# Designing a minibinder against a bacterial phosphoesterase

The target is a bacterial phosphoesterase, possibly one domain of the full protein: MQKKRLVGVVSDTHGLFDPKIPILFEGVDHILHAGDLGNMQVYSQLQKLAPITAISGNVDEGNLPSRFESQTTVDLYGVRIFMIHILGHPHRLSAEMQDQIGGIQPHVLIFGHSHQPFLQKIGAILFFNPGSAGPKRFSLPRCLGLLEIEKGEAQGKIIEL

The starting design is an 83-residue minibinder: QPLTLRQRFKKLDQEGPGEVQAVQESLHKRFMAEKAKNPAKTAEEATALFRRLVEEAREREGTDPDILAKSLFDMKKIIEFNF

The two are predicted to dock like this:
């Protein structure tokens, strides 16, 4: 509770380990990967930087599903984090998704898939899509994120690569 | 043995991302220009517009069909998120 904690937040790497990641994630206490790793090489490289929690995404099928769940909930430094690859839009959640979130009651909800960075508190939940750190898609920026946790409070930041 | 569609997309990401990016940037410029003239009101309208641009690129420019298929797949995710 006395120490500021820093969590690396990354998604949709699609087999690319960007050389800026070790620089931008220097000193992070944990890494969260929101799916679409692409291969185990990316996972292994991230693991060298910090303890990692990762989920599978839609392009990881057949390679990763037995090692990684499609969603997970983790408590880090007093913050409950729900991570799911495909959420939909945070302002237009299905009734089923709303019920699931209500049962979990996360402080932070991390997601991926759209490759579009999103960072907004809606109700009591910080919704956080770090964007994609993988190959560029159209005119979307390549991004990753940081989650700063202090005294049980979480703040997110999106960083362009 | 022939590659599946998803295997071909994965190969494009790994072996030739620069060509994919160049095509996608060109298609995106055209897509944004057309949307500025006549904004799409639904995801279906936006997808139909993008599909027309993909067909024009195939027919008029001979763009690689695998890159075009991947571009349609990638753009559909973006459109669905925005609508």
């Amino acid at each position: 509770m006395q120490k500021k904690r820093l969590v690396g937040v990354v998604s949709d790497t699609h087999g690319l380990f960007d050389p800026k990641i070790p620089i931008l994630f220097e000193g992070v206490d944990h890494i969260l990967h929101a799916g679409d790793l692409g291969n185990m090489q990316v996972y292994s490289q991230l693991q060298k930087l910090a303890p990692i929690t990762a989920i599978s995404g839609n392009v990881d099928e057949g390679n990763l599903p037995s090692r990684f769940e499609s969603q997970t909930t983790v408590d880090l430094y007093g913050v409950r984090i729900f991570m799911i690859h495909i959420l939909g839009h945070p302002h237009r959640l299905s009734a089923e998704m709303q019920d699931q979130i209500g049962g979990i009651q996360p402080h932070v909800l991390i997601f991926g898939h759209s490759h579009q960075p999103f960072l907004q508190k809606i109700g009591a939940i910080l919704f956080f899509n770090p964007g994609s750190a993988g190959p560029k898609r159209f005119s979307l920026p390549r991004c990753l994120g940081l989650l700063e946790i202090e005294k049980g409070e979480a703040q997110g930041k999106i960083i362009e690569l | 043995q022939p590659l599946t569609l998803r295997q071909r997309f994965k190969k494009l990401d790994q072996e030739g991302p620069g060509e994919v990016q160049a095509v996608q940037e060109s298609l995106h410029k055209r897509f944004m220009a057309e949307k500025a003239k006549n904004p799409a009101k639904t995801a279906e309208e936006a997808t139909a517009l993008f599909r027309r641009l993909v067909e024009e690129a195939r027919e008029r420019e001979g763009t690689d069909p695998d890159i075009l298929a991947k571009s349609l797949f990638d753009m559909k995710k973006i459109i669905e998120f925005n609508f």

The site consists mostly of target loops. One loop presents K136, R137, F138, S139 and L140. Binder residues Q24 and H28 on helix 1, F50 on helix 2, and S71, D74, M75 and I78 on helix 3 surround target F138, while binder D13 and D74 form salt bridges with target R137. Near the binder's C terminus, F81 rests on a second patch, formed by target G88, H89, P90, F111, S114 and Q116.

All structures and binding outcomes here are computational estimates, and none has been measured. Each round mutates the parent sequence, meaning the best design so far, and is judged against it.

## Round 1: F81Y

F81Y, on helix 3, leaves predicted affinity about the same. Tyrosine keeps the contacts with target G88, H89, S114 and Q116, and its backbone still hydrogen bonds to target R92, but it no longer lies against target P90 and F111. The patch appears to tolerate the added hydroxyl without rewarding it. The parent sequence keeps F81.

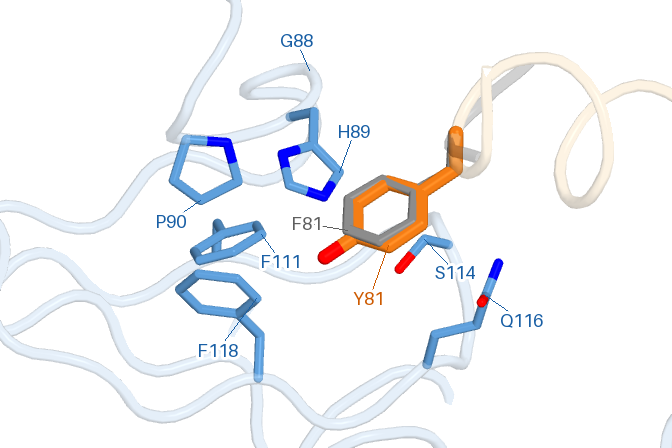
F81Y with the target patch that includes H89, S114 and Q116, showing the old side chain in gray, the new one in orange and target residues in blue. In every panel, a dashed line is a polar contact in that particular model; some don't hold up in repeat predictions, and the text doesn't count them.

## Round 2: E25K and H28L

With E25K and H28L together on helix 1, predicted binding is essentially unchanged. Binder E25 only grazes target K136 and F138, and lysine finds no lasting contact. Leucine at 28 still lies against target F138 and S139 but cannot make histidine's hydrogen bonds to S139. Binder S71 also loses contact with target F138. Those hydrogen bonds may be dispensable, although the mutations could be offsetting each other. Neither is kept.

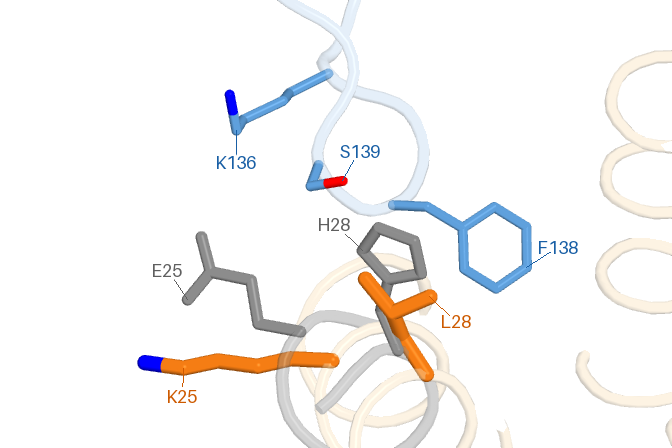
E25K and H28L with target K136, F138 and S139.

## Round 3: Q24F

The Q24F variant is predicted to bind far worse. In the parent sequence, this helix 1 glutamine lies against target F138 and hydrogen bonds to its backbone. Phenylalanine is bulkier and has no polar group to make that bond. Either difference could matter, but the variant cannot be placed reliably on the target, so its contacts are unknown. Q24 stays.

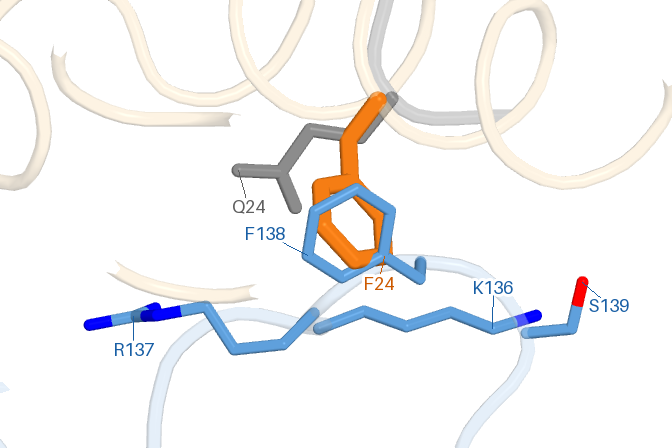
Q24F laid onto the earlier design's pose, with target K136, R137, F138 and S139.

## Round 4: F81H

Predicted affinity is much lower with F81H, and the mutation is dropped. Binder F81 spreads its ring across the patch around target H89, P90 and F111, whereas the histidine variant has no dependable bound structure. Since tyrosine is tolerated, a plausible reading is that histidine's ring is too small and polar to cover this surface.

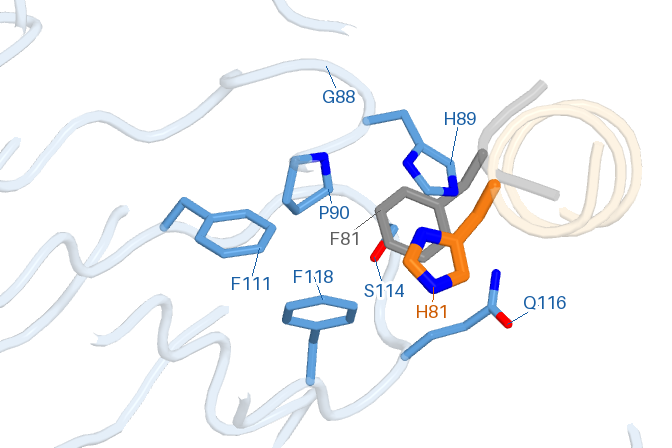
F81H with target residues including H89, P90, F111 and Q116.

## Round 5: K10Y

K10Y, on helix 1, is predicted to bind better. Lysine only brushes target G38 and N63, while tyrosine settles against target G38 and hydrogen bonds to target N39. Glycine leaves the loop's backbone exposed, which may suit a flat ring with a polar tip. Elsewhere, binder R6 gains a hydrogen bond to the backbone of target N58, and binder D13 meets target P135, so the benefit may be spread along the helix. K10Y enters the parent sequence.

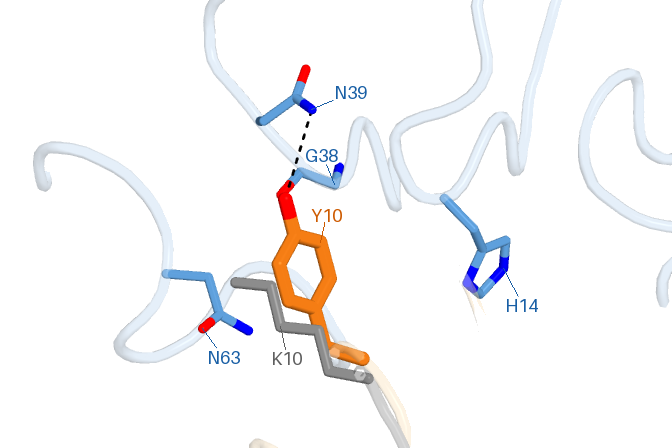
K10Y with target H14, G38, N39 and N63.

## Round 6: Q24N

Q24N lowers predicted affinity sharply. Asparagine retains glutamine's amide on a side chain one carbon shorter, yet no trustworthy complex emerges. The likely lesson is that reach matters alongside chemistry: the amide must extend far enough to hydrogen bond to the backbone of target F138. The parent sequence is unchanged.

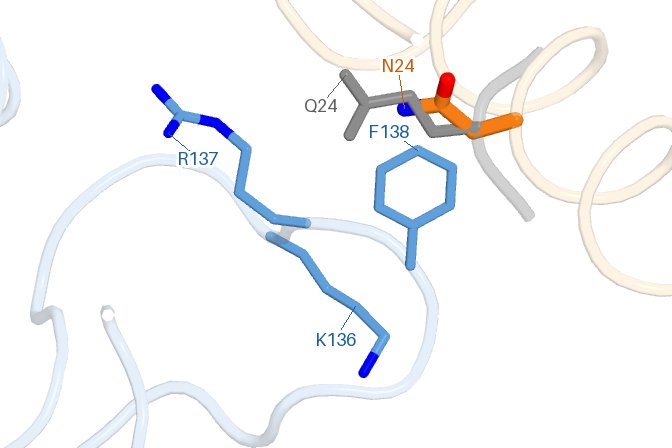
Q24N with target K136, R137 and F138.

## Round 7: F81R

With F81R, the design is predicted to bind much worse. The parent's phenylalanine covers its usual patch, now including target F118, but the arginine variant's position is uncertain. A flexible, charged side chain is probably a poor substitute for a broad ring, particularly near the positive target R92. The mutation is discarded.

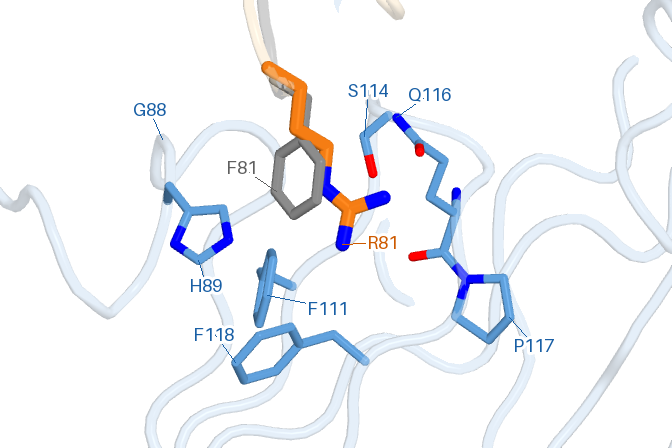
F81R laid onto the earlier design's pose, with target residues including H89, F111, Q116 and F118.

## Round 8: P17V and F81Y

Combining P17V and F81Y gives higher predicted affinity. Binder P17, on helix 1, has no persistent contact, whereas valine places a small nonpolar side chain against target P135. Binder Y81 retains target H89, S114 and Q116 and its backbone bond to target R92, but gives up target G88, P90, F111 and F118. Binder H28 also loses its packing and hydrogen bonds with target S139.

F81Y alone is neutral in round 1, which points toward valine as the useful change. However, that comparison uses an earlier parent, and P17V is not tested alone, so the gain belongs to the pair. Both are carried forward.

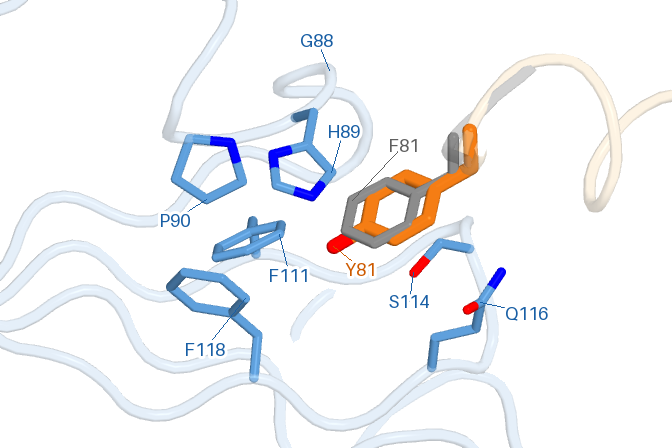
F81Y with target residues including H89, S114, Q116 and F118.

## Round 9: V17K and K70M

The variant carrying V17K and K70M is predicted to bind worse. Lysine at 17 loses valine's contact with target P135. Methionine at 70, on helix 3, removes a positive charge near target R137 but makes no stable contact itself. Other binder residues shift too: Y10 trades target N39 for target H14, F9 meets target R137, D74 packs less against that arginine, and R6 loses a salt bridge to target E61.

Lost packing may outweigh any relief of repulsion, but the mutations' effects cannot be separated. Neither is retained.

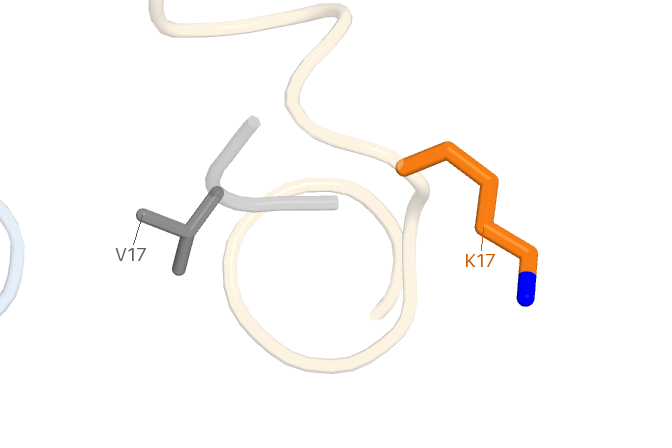
V17K with the old binder laid onto the new pose and no target residue close enough to be drawn.

## Round 10: K77Q

Predicted affinity is far higher with K77Q. The helix 3 lysine lies against target H113 but also holds a positive charge close to target R137. Neutral glutamine makes only glancing contact with either, and neighboring binder I78 now rests against target R137. Relief of charge repulsion is the likely explanation, which suggests that a residue can touch the target and still be a liability. K77Q joins the parent sequence.

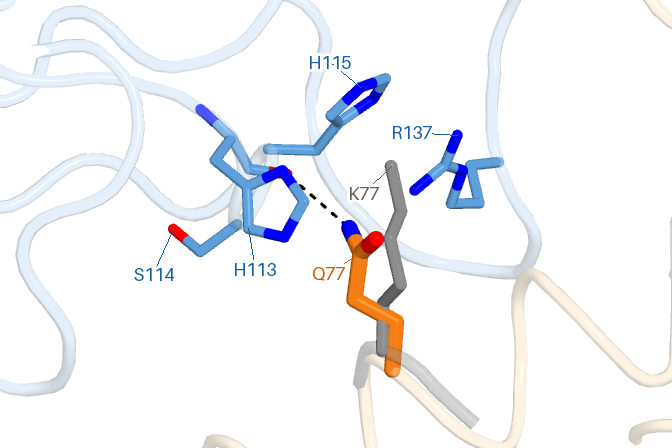
K77Q with target H113, S114, H115 and R137.

## Round 11: F50K

F50K is predicted to bind far worse and is not kept. Binder F50 is helix 2's contribution to the pocket around target F138. The lysine variant yields no reliable bound arrangement to inspect, but replacing an aromatic wall with a charge would be expected to make the pocket less hospitable to a nonpolar ring.

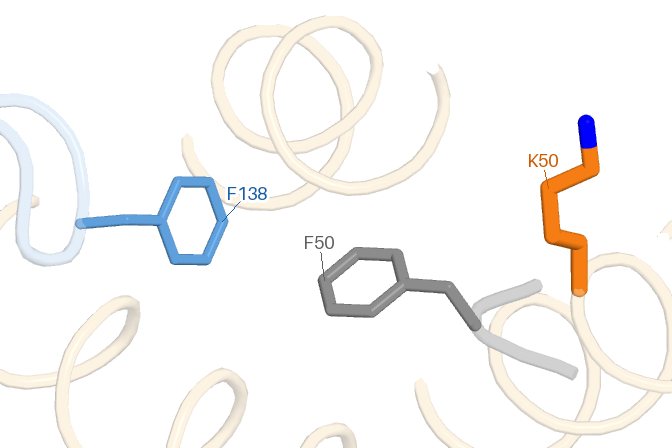
F50K laid onto the earlier design's pose, with target F138.

## Round 12: Q24R

Q24R brings a large drop in predicted affinity. Arginine still touches target F138, but its hydrogen bond goes to the backbone of target K136 instead, and its charge sits near target R137. Binder Y10 loses its bond to target N39, while binder D13 and V17 leave target P135.

Repulsion and a disturbed helix 1 may both contribute. Taken with phenylalanine and asparagine, this suggests that position 24 needs a neutral hydrogen-bonding group at glutamine's length. Q24 remains.

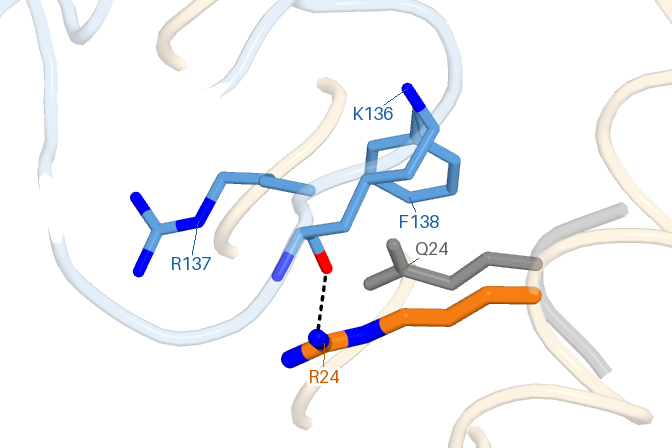
Q24R with target K136, R137 and F138.

## Round 13: D74V

With D74V, on helix 3, predicted affinity is much lower. Valine preserves packing against target R137 and F138 but cannot form aspartate's salt bridge to that arginine. Binder I78 also loses contact with target R137. Filling the space appears insufficient without the complementary charge, and the parent sequence keeps D74.

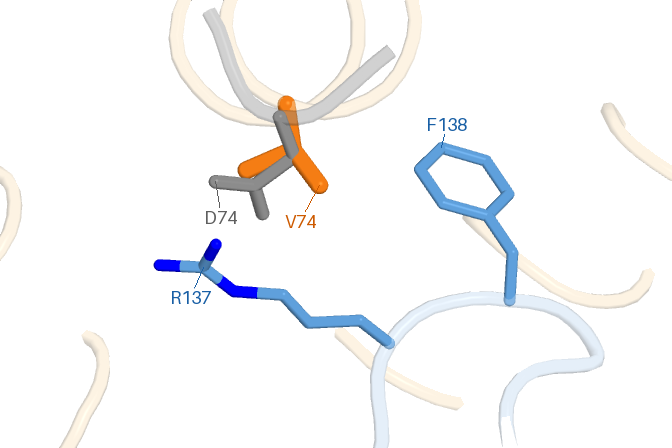
D74V with target R137 and F138.

## Round 14: R6Q

The R6Q variant is predicted to bind about as well as the parent sequence. Binder R6, on helix 1, hydrogen bonds to the backbone of target N58 and forms a salt bridge with target E61, whereas glutamine merely skims target V59. The arginine's interactions seem to add little net benefit, perhaps because water competes for them. With no gain, R6 stays.

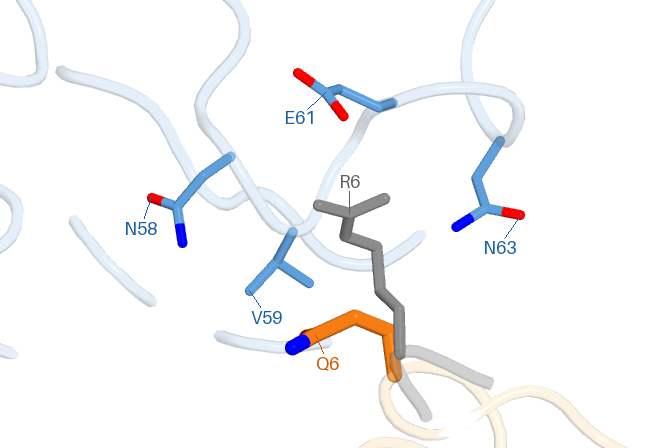
R6Q with target N58, V59, E61 and N63.

## Round 15: M75F

M75F makes predicted binding far worse. Both side chains contact target F138 from helix 3. Binder D13 gains a salt bridge to target R137 and binder I78 reaches target S114, but the backbone of binder Y81 loses its hydrogen bond to target R92. These contacts do not clearly explain so large a loss, though a rigid ring may fit the pocket less well than flexible methionine. M75 is retained.

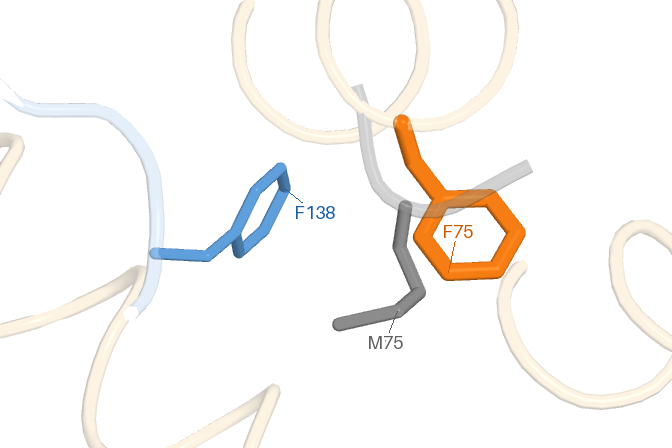
M75F with target F138.

## Round 16: N82H

Predicted affinity is lower with N82H. At the end of helix 3, asparagine hydrogen bonds to target Q116, while histidine finds no consistent partner. The ring probably cannot present its polar atoms where the amide does. The mutation is set aside.

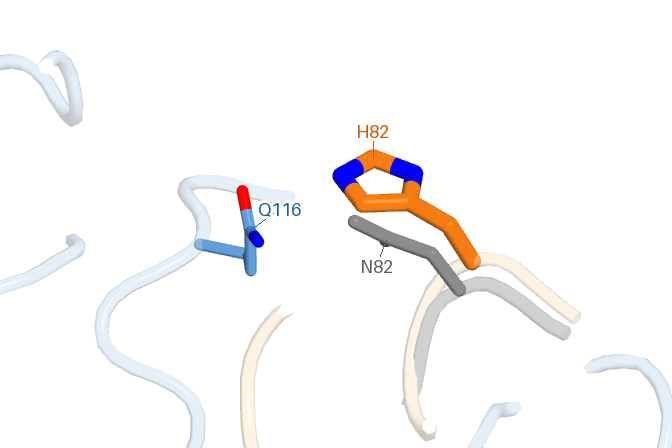
N82H with target Q116.

## Round 17: R6E

R6E is predicted to bind much worse. Glutamate touches and hydrogen bonds to target N58, but the salt bridge to target E61 is gone. New contacts of binder Y10 with target H14 and binder H28 with target S139 do not compensate. Because R6Q also removes the bridge at little cost, the likelier problem is placing a negative charge in the vicinity of target E61. The parent sequence keeps R6.

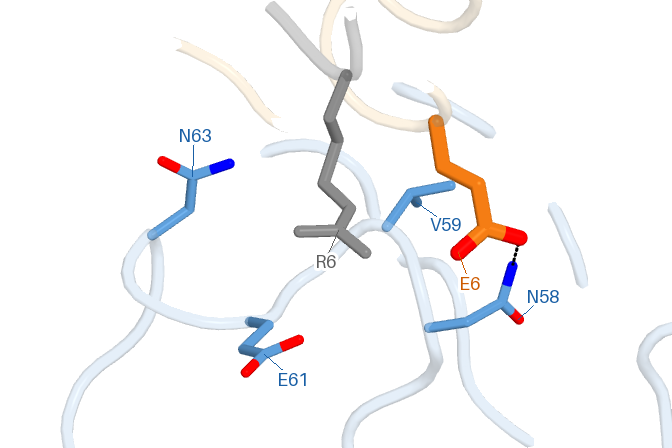
R6E with target N58, V59, E61 and N63.

## The final design

The best design overall is the one from round 10. It carries K10Y, P17V, K77Q and F81Y, has a confidently modelled interface, and is predicted to bind far better than the starting design.

Its sequence is: QPLTLRQRFYKLDQEGVGEVQAVQESLHKRFMAEKAKNPAKTAEEATALFRRLVEEAREREGTDPDILAKSLFDMKQIIEYNF

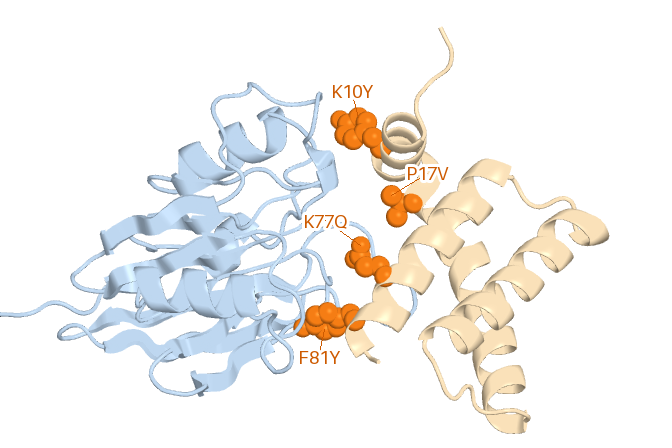
The whole final complex, with the target in pale blue, the binder in pale orange and side chains that differ from the start as orange spheres.

## What this target wants from a binder

The predictions favor a largely nonpolar pocket around target F138, with aromatic F50 and flexible M75 alongside I78 on the binder, and binder Q24 reaching the target's backbone. Near target R137, they favor a negative charge at binder position 74 and neutral glutamine at 77.

On the patch around target H89 and Q116, they favor phenylalanine or tyrosine at binder position 81 and a hydrogen-bonding asparagine at 82. Along helix 1, they favor tyrosine at 10, facing target N39, and probably a small nonpolar residue at 17, facing target P135. Binder position 6 accepts either arginine or glutamine.

The binder changes that the predictions argue against are a positive charge at 24 or 77, a shorter or aromatic side chain at 24, lysine at 50, loss of the acid at 74, phenylalanine at 75, histidine or arginine at 81, histidine at 82, and a negative charge at 6.